The site on this TRASH domain-containing protein poses a mixed chemical problem. Small nonpolar side chains and exposed backbone lie alongside a stretch rich in glutamine and glutamate, so a binder must cover greasy surface while replacing the water it strips from polar groups.

The target sequence is: MANAIDPVCGMTVDTTSTTLTAEFQGETFYFCAPGCKKAFEKDPTSYLQQEPQESQEQASSCSCCHPQQV

The starting antibody Fv is: VH: EVQLVQSGAEVKKPGSSVKVSCKASGGSFYHAAVSWVRQAPGQGLEWMGGILLPIDRLNYAQKFQGRVTITADESTSTAYMELSSLRSEDTAVYYCARESTRPGAKTGTSWGQGTLVTVSS VL: NFMLTQPHSVSESPGKTVTISCTRSSGSIGLQNVYWYQQRPGSAPTTVIYRNNKRPSGVPDRFSGSIDSSSNSASLTISGLKTEDEADYYCQSRESGSLYAVFGGGTKLTVL

Here is the predicted structure of the unmutated complex.
Amino acid sequence: MANAIDPVCGMTVDTTSTTLTAEFQGETFYFCAPGCKKAFEKDPTSYLQQEPQESQEQASSCSCCHPQQV
Amino acid sequence: EVQLVQSGAEVKKPGSSVKVSCKASGGSFYHAAVSWVRQAPGQGLEWMGGILLPIDRLNYAQKFQGRVTITADESTSTAYMELSSLRSEDTAVYYCARESTRPGAKTGTSWGQGTLVTVSS
Amino acid sequence: NFMLTQPHSVSESPGKTVTISCTRSSGSIGLQNVYWYQQRPGSAPTTVIYRNNKRPSGVPDRFSGSIDSSSNSASLTISGLKTEDEADYYCQSRESGSLYAVFGGGTKLTVL
Repeated sequence: MANAIDPVCGMTVDTTSTTLTAEFQGETFYFCAPGCKKAFEKDPTSYLQQEPQESQEQASSCSCCHPQQV
Repeated sequence: EVQLVQSGAEVKKPGSSVKVSCKASGGSFYHAAVSWVRQAPGQGLEWMGGILLPIDRLNYAQKFQGRVTITADESTSTAYMELSSLRSEDTAVYYCARESTRPGAKTGTSWGQGTLVTVSS
Repeated sequence: NFMLTQPHSVSESPGKTVTISCTRSSGSIGLQNVYWYQQRPGSAPTTVIYRNNKRPSGVPDRFSGSIDSSSNSASLTISGLKTEDEADYYCQSRESGSLYAVFGGGTKLTVL
């Protein structure tokens, strides 16, 4: 089972069973519904903005205002 | 991280309506789904409905279909839930919950502080 | 339409490990994201696991989530139990192709 996340709705899509796709910057994107594909194609860049994605432990350094114990 | 602030507690009579607001700050409002969830005293969490903001997709739980209306105003980063034809069993804390739709999201669901709605005769 | 079934309560001693199950009645648990929420009395829920097994910033790594396709269930595992973990825990998943979501009935965790 090959899974991707629809960048518009955040839902998991089985890439082997869907025909709803789009190409952007050499990458294939997969969608759960035609409305998601249409929204993506109108402004792909807005859906592909990334937060810092590498580390879930970034918050281990803590002040009293961060998720680490104060 | 996104913070959600809800409107204040309300006391309502049976048969009336309530509209609860949920204002988001600290993140993209648009790239998200917003759900409304209620919790009656001593009970578990119950999903009422939600809106997928990028395409204005709405779903309502069958139990509330016809009584609940969910809307959003992107310009104020605010979602709304209106529940009509109120009854005493609608007394509950009402929460908004926001989930990022982005594939690389680093945060889970954000929850508002809750809004107590009391329906009393 | 589906249900998520959780044990009503679980208990365990500080320092030990507890697992809370969440069994889906129809449709595959692994096809849609599972979320876990912690709720202390008088407080709003907070997220401890999203998208099956990911932790939000600030959630200790002693919280973990997993999926078991053979039993069609998700699990929240809390190791190194602390008294502060005493709370209600809810799982959530969605119906495929919609925003419709279902919560489990909740599990009261007591740390003895």

All structures and binding effects described here are inferred by computation, and none is measured. Binder residues carry H: or L: for the heavy or light chain, target residues have no prefix, and numbering runs sequentially along each chain. Each round modifies the parent sequence, the best design up to that point.

## Round 1: H:K106N

H:K106N replaces a CDR-H3 lysine that only grazes Q53, E54 and S55. Computed against the parent sequence, the substitution is about flat for binding and is not kept. The asparagine finds no steady partner, while H:R102 gains Y47 and H:P54 loses V8 and Y47. The lysine probably contributes little here.

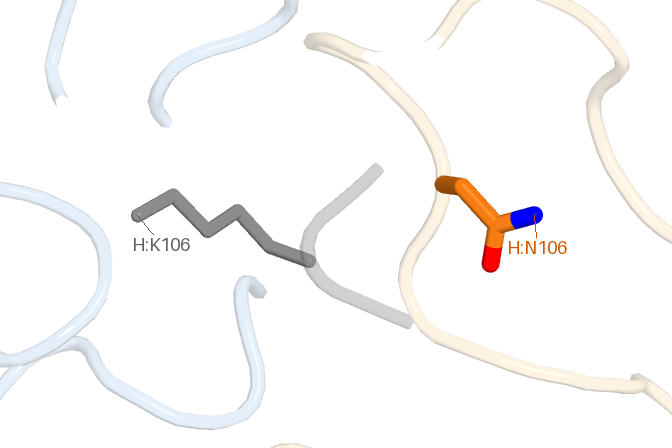
H:K106N is shown with the old binder laid onto the new pose, old side chain gray and new orange, with no target residue (otherwise blue) near enough to draw. Each close-up shows one of several predicted models, with close polar atoms joined by dashes; only those that persist from model to model count as bonds in the text.

## Round 2: H:R57V, H:T101V, L:N33Y

H:T101 hydrogen-bonds to the backbones of V8 and G10 and rests against V8 and C9. H:R57 brushes C32, and L:N33 brushes G10 and T12. Two valines and a tyrosine in their place seem to diminish predicted affinity. No reliable complex emerges. Losing the threonine hydroxyl is a plausible cause, though it is not isolated.

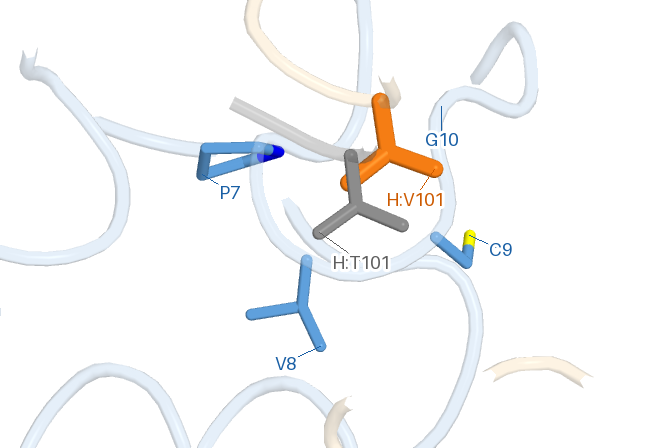
H:T101V is shown with P7, V8, C9 and G10.

## Round 3: H:P54K

This substitution puts lysine in place of a CDR-H2 proline lying against V8 and Y47. For H:P54K, the model expects binding to fall. The variant cannot be placed with confidence, but a long, charged chain probably suits this nonpolar patch less than a compact, rigid ring.

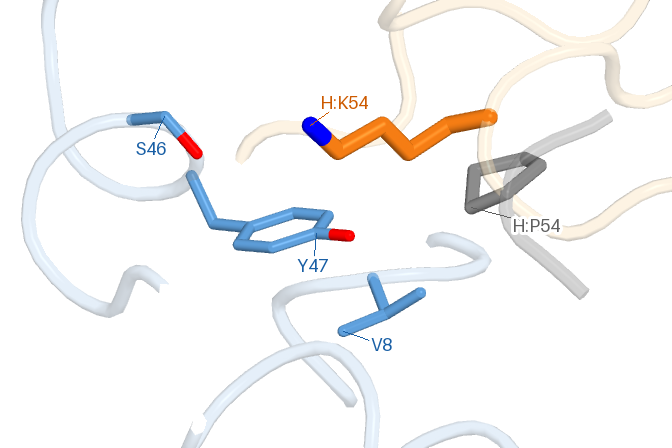
H:P54K is shown with V8, S46 and Y47.

## Round 4: H:H31Y, H:G104N, H:K106L

H:H31 contacts S46 and Y47 and hydrogen-bonds to the S46 backbone. H:G104 skims Q50, and H:K106 skims Q53 to S55. Where the three substitutions are made, modelled affinity is roughly preserved, and the parent sequence stays. H:Y31 keeps the packing without the hydrogen bond, H:N104 still skims Q50, and H:L106 meets E54. Small gains and losses may cancel.

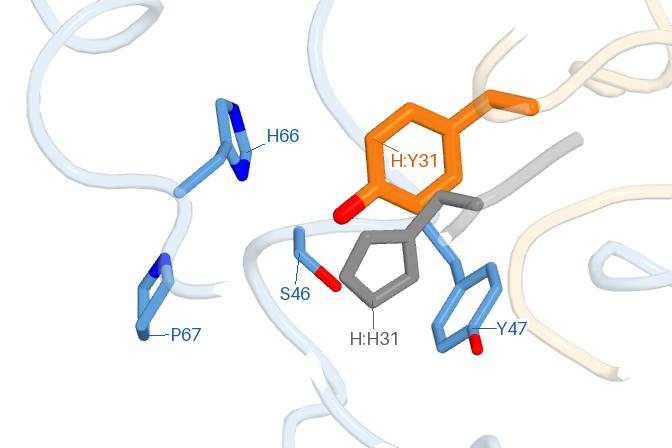
H:H31Y is shown with S46, Y47, H66 and P67.

## Round 5: H:G104Y, L:S57Y, L:G97K

H:G104 only just reaches Q50, and neither light-chain residue has a steady contact. The prediction flags a possible affinity gain, and all three substitutions enter the parent sequence.

H:Y104 lies against L48, L:K97 grazes M11 and C32, and L:Y57 remains free. Elsewhere, L:Q32 gains a hydrogen bond to the T12 backbone, while those to the G10 and Q49 backbones lapse. An aromatic ring covering leucine may help, but the credit belongs to the set.

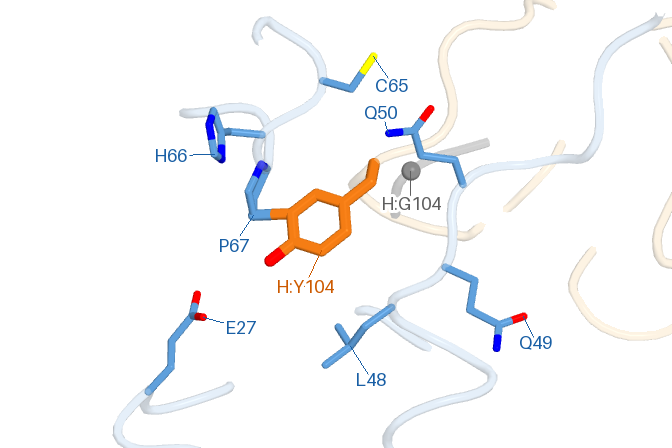
H:G104Y is shown with E27, L48 to Q50 and C65 to P67.

## Round 6: H:S100I, H:R102T

H:S100 hydrogen-bonds to E51. H:R102 forms a salt bridge with the same glutamate, bonds to the S46 backbone and lies along Y47 and Q49. Computed against the parent sequence, isoleucine and threonine here are strongly negative for binding. No dependable pose results. Threonine lacks arginine's reach and charge, and isoleucine may crowd E51, so either could be responsible.

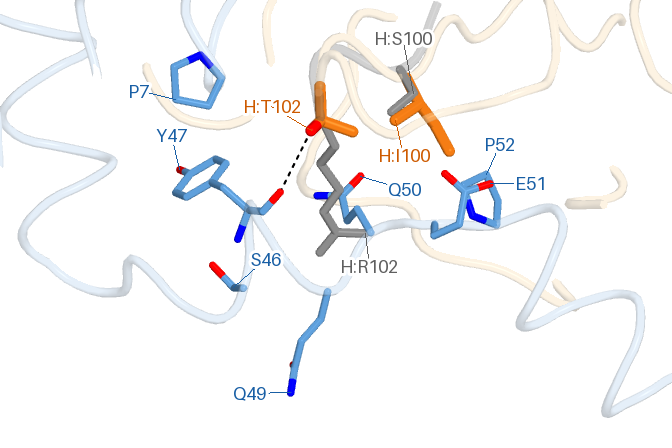
H:R102T and H:S100I are shown with S46, Y47, Q49 and E51.

## Round 7: H:R98Y, H:T101Y

H:R98 makes another salt bridge to E51, and H:T101 covers V8 to G10 while bonding to the V8 backbone. Tyrosine at both positions seems to diminish predicted affinity sharply. The binding geometry becomes uncertain, perhaps because a charge pair and a short-range hydrogen bond are disturbed together.

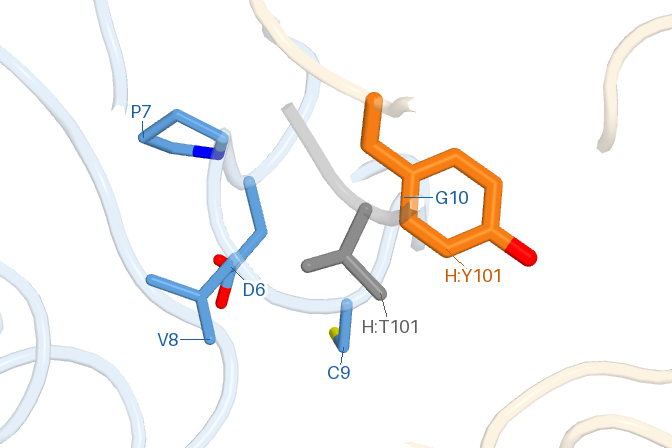
H:T101Y is shown with target residues D6 to G10.

## Round 8: H:G27F

The CDR-H1 glycine exchanged here for phenylalanine lightly touches P52. For H:G27F, the model expects binding to hold, and the glycine stays. The ring merely brushes E51 and P52, probably burying too little surface to matter. Farther off, H:Y104 trades L48 for a hydrogen bond to E27.

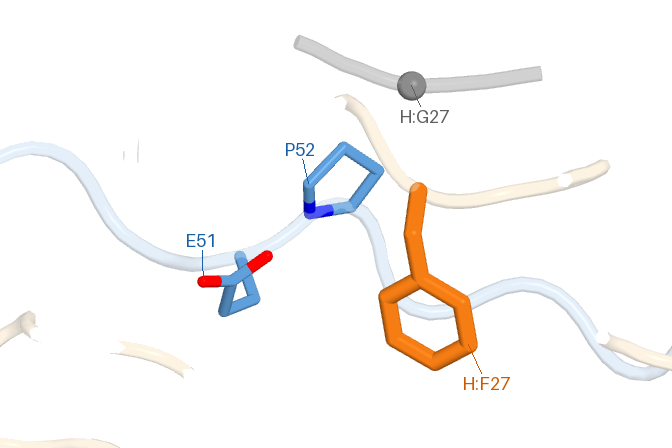
H:G27F is shown with E51 and P52.

## Round 9: H:L52I, H:T101Y, H:R102G

H:L52 rests on C9, H:T101 holds V8 to G10, and H:R102 links S46, Y47, Q49 and E51. Where all three are replaced, the binder's computed affinity slips.

H:I52 contacts V8 and C9, and H:Y101 covers P7, C9 and G10 without the bond to V8. H:G102 scarcely reaches P7 and Y47. Tyrosine can thus fit in this setting, but the new packing apparently does not repay the lost polar interactions.

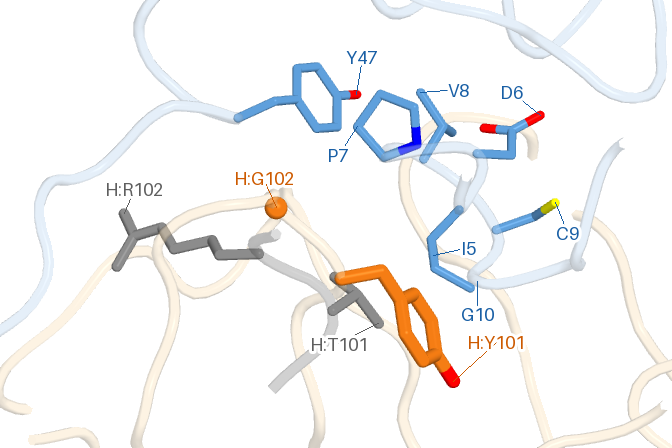
H:T101Y and H:R102G are shown with I5 to G10 and Y47.

## Round 10: H:R102I, H:Y104A

These substitutions remove the arginine spanning S46 and E51 and the tyrosine covering L48. The prediction flags a possible large loss of affinity. No credible complex remains to inspect. Isoleucine cannot make the arginine's polar bonds, and alanine offers little surface, so both may contribute.

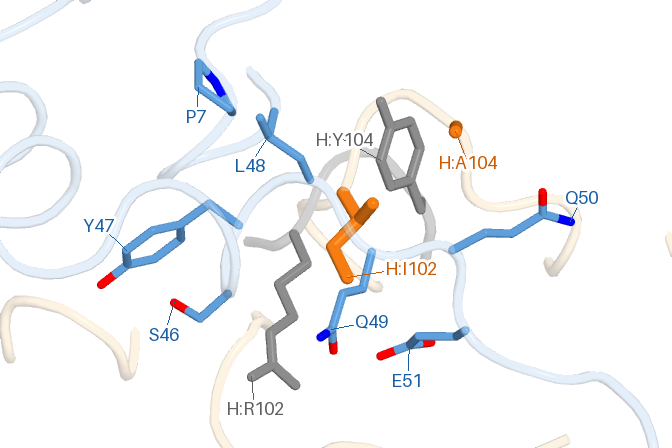
H:R102I and H:Y104A are shown with P7 and S46 to E51.

## Round 11: H:R57W, H:Y104W, H:T107R

H:R57 grazes M11, C32, A33 and C36, H:Y104 sits on L48, and H:T107 skims E51. Computed against the parent sequence, the three larger side chains are negative for binding.

Yet H:W57 meets M11, H:W104 spreads over L48 to Q50, and H:R107 forms a salt bridge with E54. These contacts do not explain the decline, although H:R102 loses Y47 and L:Q32 loses its bond to T12.

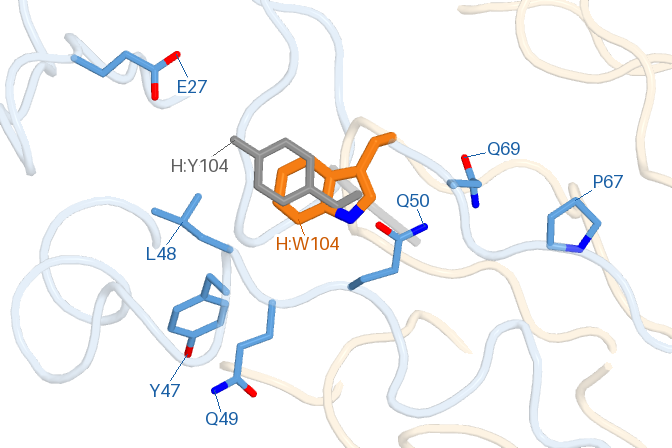
H:Y104W is shown with E27, Y47 to Q50 and P67.

## Round 12: L:N53D, L:S96E

Acidic residues replace L:N53 and L:S96, neither of which steadily touches the target. The pair seems to enhance predicted affinity and is carried forward. Neither carboxylate finds a lasting target partner, and H:T101 loses its packing against G10, so the contacts leave this gain unexplained.

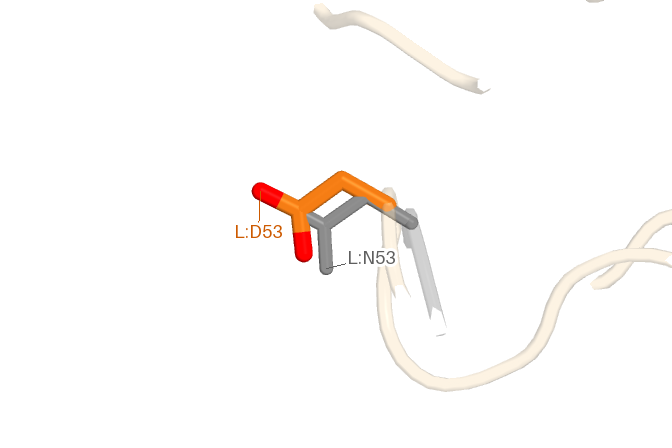
L:N53D is shown with no target residue near enough to draw.

## Round 13: H:H31F, H:I55L, H:A105N

H:H31 hydrogen-bonds to S46 and touches Y47, H:I55 fits against G35 and C36 in a helix, and H:A105 rests on E51. For this trio, the model expects binding to fall steeply. It finds no trustworthy pose. The loss of histidine's hydrogen bond, altered branching against the helix and added bulk beside E51 are all candidate causes.

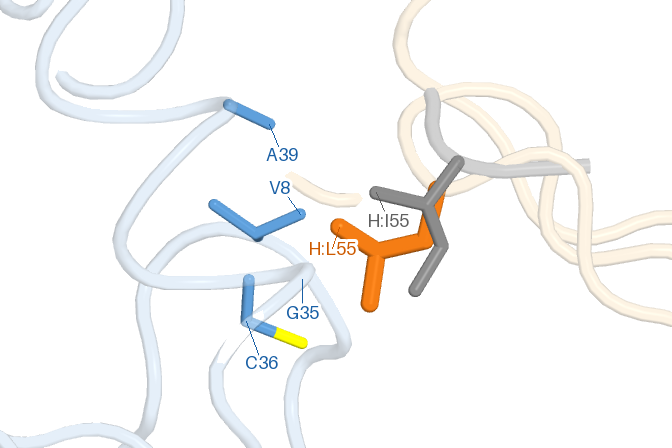
H:I55L is shown with V8, G35, C36 and A39, the variant laid onto the earlier design's pose.

## Round 14: H:S100A

H:S100A removes the hydroxyl from a serine that touches and hydrogen-bonds to E51. Where it is made, predicted affinity climbs, and alanine joins the parent sequence.

H:A100 has no steady contact in this model, and H:R102 lets go of Q49, so no new interaction accounts for the gain. With two arginines already serving E51, the hydroxyl may not repay the cost of shedding its water.

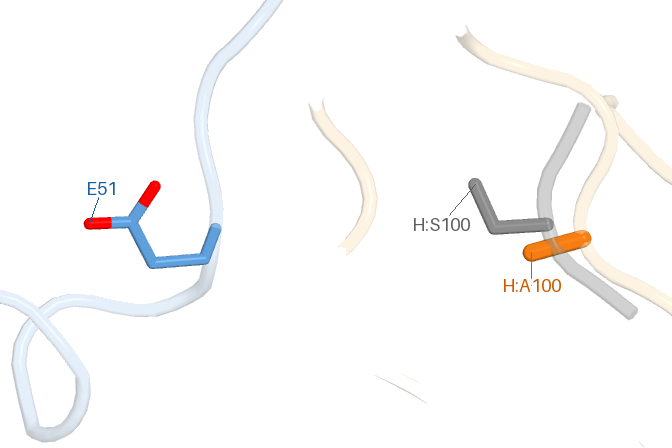
H:S100A is shown with E51.

## Round 15: L:L31Y, L:N33Y

In CDR-L1, L:L31 hydrogen-bonds to T12 through its backbone, and L:N33 grazes G10. The prediction flags the two tyrosines as possibly neutral for affinity, and they are not adopted. L:Y31 keeps the backbone bond, which needs no particular side chain, and L:Y33 leans on T12, apparently to little net benefit.

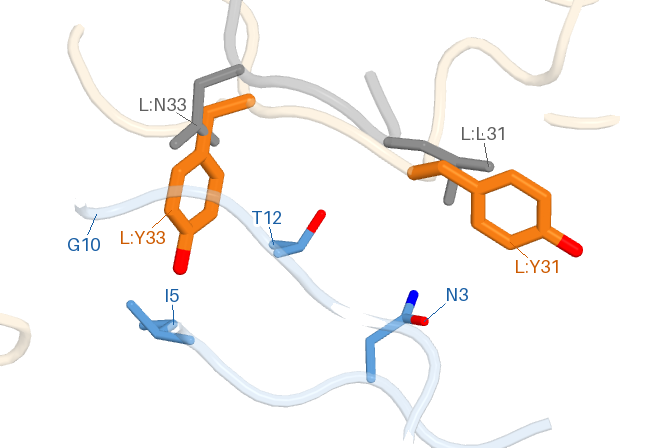
L:L31Y and L:N33Y are shown with N3, I5, G10 and T12.

## Round 16: L:N33A, L:Y100I

Smaller side chains replace L:N33, which skims G10, and L:Y100, which has no lasting target contact. Computed against the parent sequence, the pair is positive for binding and is kept.

Neither new residue steadily touches the target. However, L:L31 now packs against T12, and L:Q32 and L:R94 against M11, while H:H31 loses its bond to the S46 backbone. Reduced bulk may let the light-chain loops settle closer.

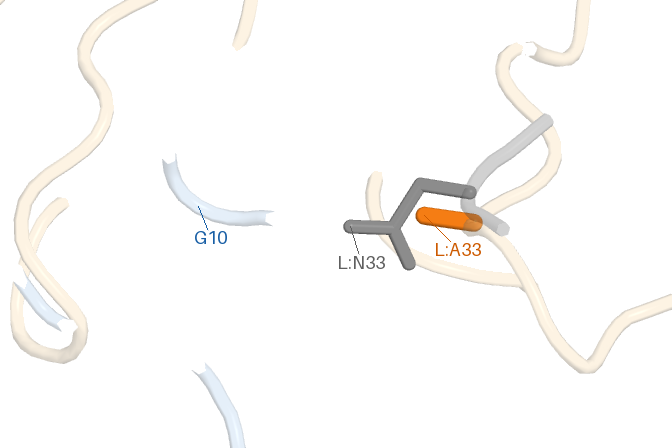
L:N33A is shown with G10.

## Round 17: L:Q32H, L:R51M

L:Q32 lies against M11 and T12 and bonds to the T12 backbone, whereas L:R51 only brushes I5. Histidine and methionine here seem to diminish predicted affinity greatly.

The pose shifts, and L:M51 settles on I5 while L:H32 has no steady contact. Heavy-chain contacts also rearrange, with H:K106 losing its backbone bond to E54. The glutamine may help to position the whole binder, though it is not tested alone.

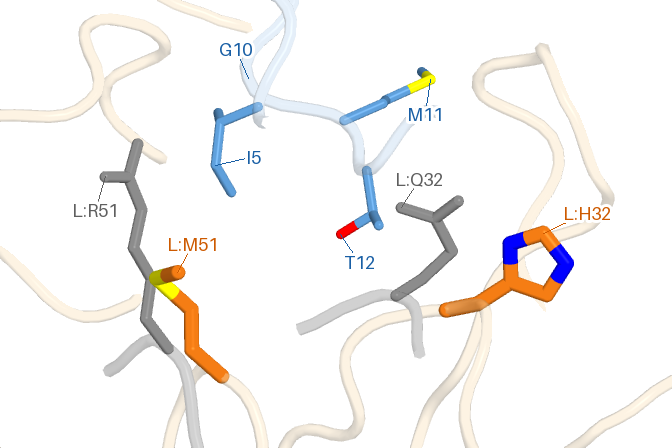
L:Q32H and L:R51M are shown with I5, G10, M11 and T12.

## The resulting design

The best design comes from round 16 and is predicted to bind far better than the start, with a confidently modelled interface. It carries H:S100A, H:G104Y, L:N33A, L:N53D, L:S57Y, L:S96E, L:G97K and L:Y100I.

Its sequence is: VH: EVQLVQSGAEVKKPGSSVKVSCKASGGSFYHAAVSWVRQAPGQGLEWMGGILLPIDRLNYAQKFQGRVTITADESTSTAYMELSSLRSEDTAVYYCAREATRPYAKTGTSWGQGTLVTVSS VL: NFMLTQPHSVSESPGKTVTISCTRSSGSIGLQAVYWYQQRPGSAPTTVIYRNDKRPYGVPDRFSGSIDSSSNSASLTISGLKTEDEADYYCQSREEKSLIAVFGGGTKLTVL

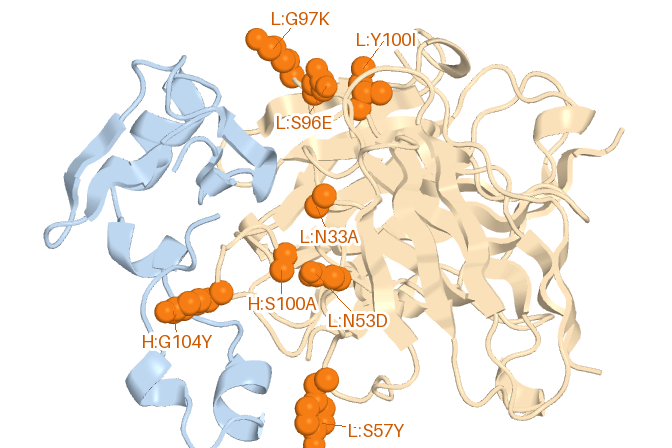
The final complex shows the target in pale blue and the binder in pale orange, with side chains that differ from the start as orange spheres.

The predictions favor a CDR-H3 with well-placed polar groups: a small hydroxyl-bearing residue at H:T101 for the V8 backbone, and arginines at H:R98 and H:R102 for E51, the latter also reaching the S46 backbone. Alanine is preferred to serine at H:100. The aromatic H:Y104 ends up against C65 to P67, while H:K106 and H:T107 hold E54.

Around this core, the favored design keeps nonpolar H:L52, H:P54 and H:I55 against V8, C9, Y47, G35 and C36. It uses hydrogen-bonding side chains at H:H31 for S46 and L:Q32 for T12, with reduced bulk at L:33 and L:100.

The predictions disfavor lysine at H:54 and every tested combination that replaces H:T101, H:R102, H:I55 or L:Q32, although none of these four is changed alone. They also give little reason to add bulk simply to make more contacts.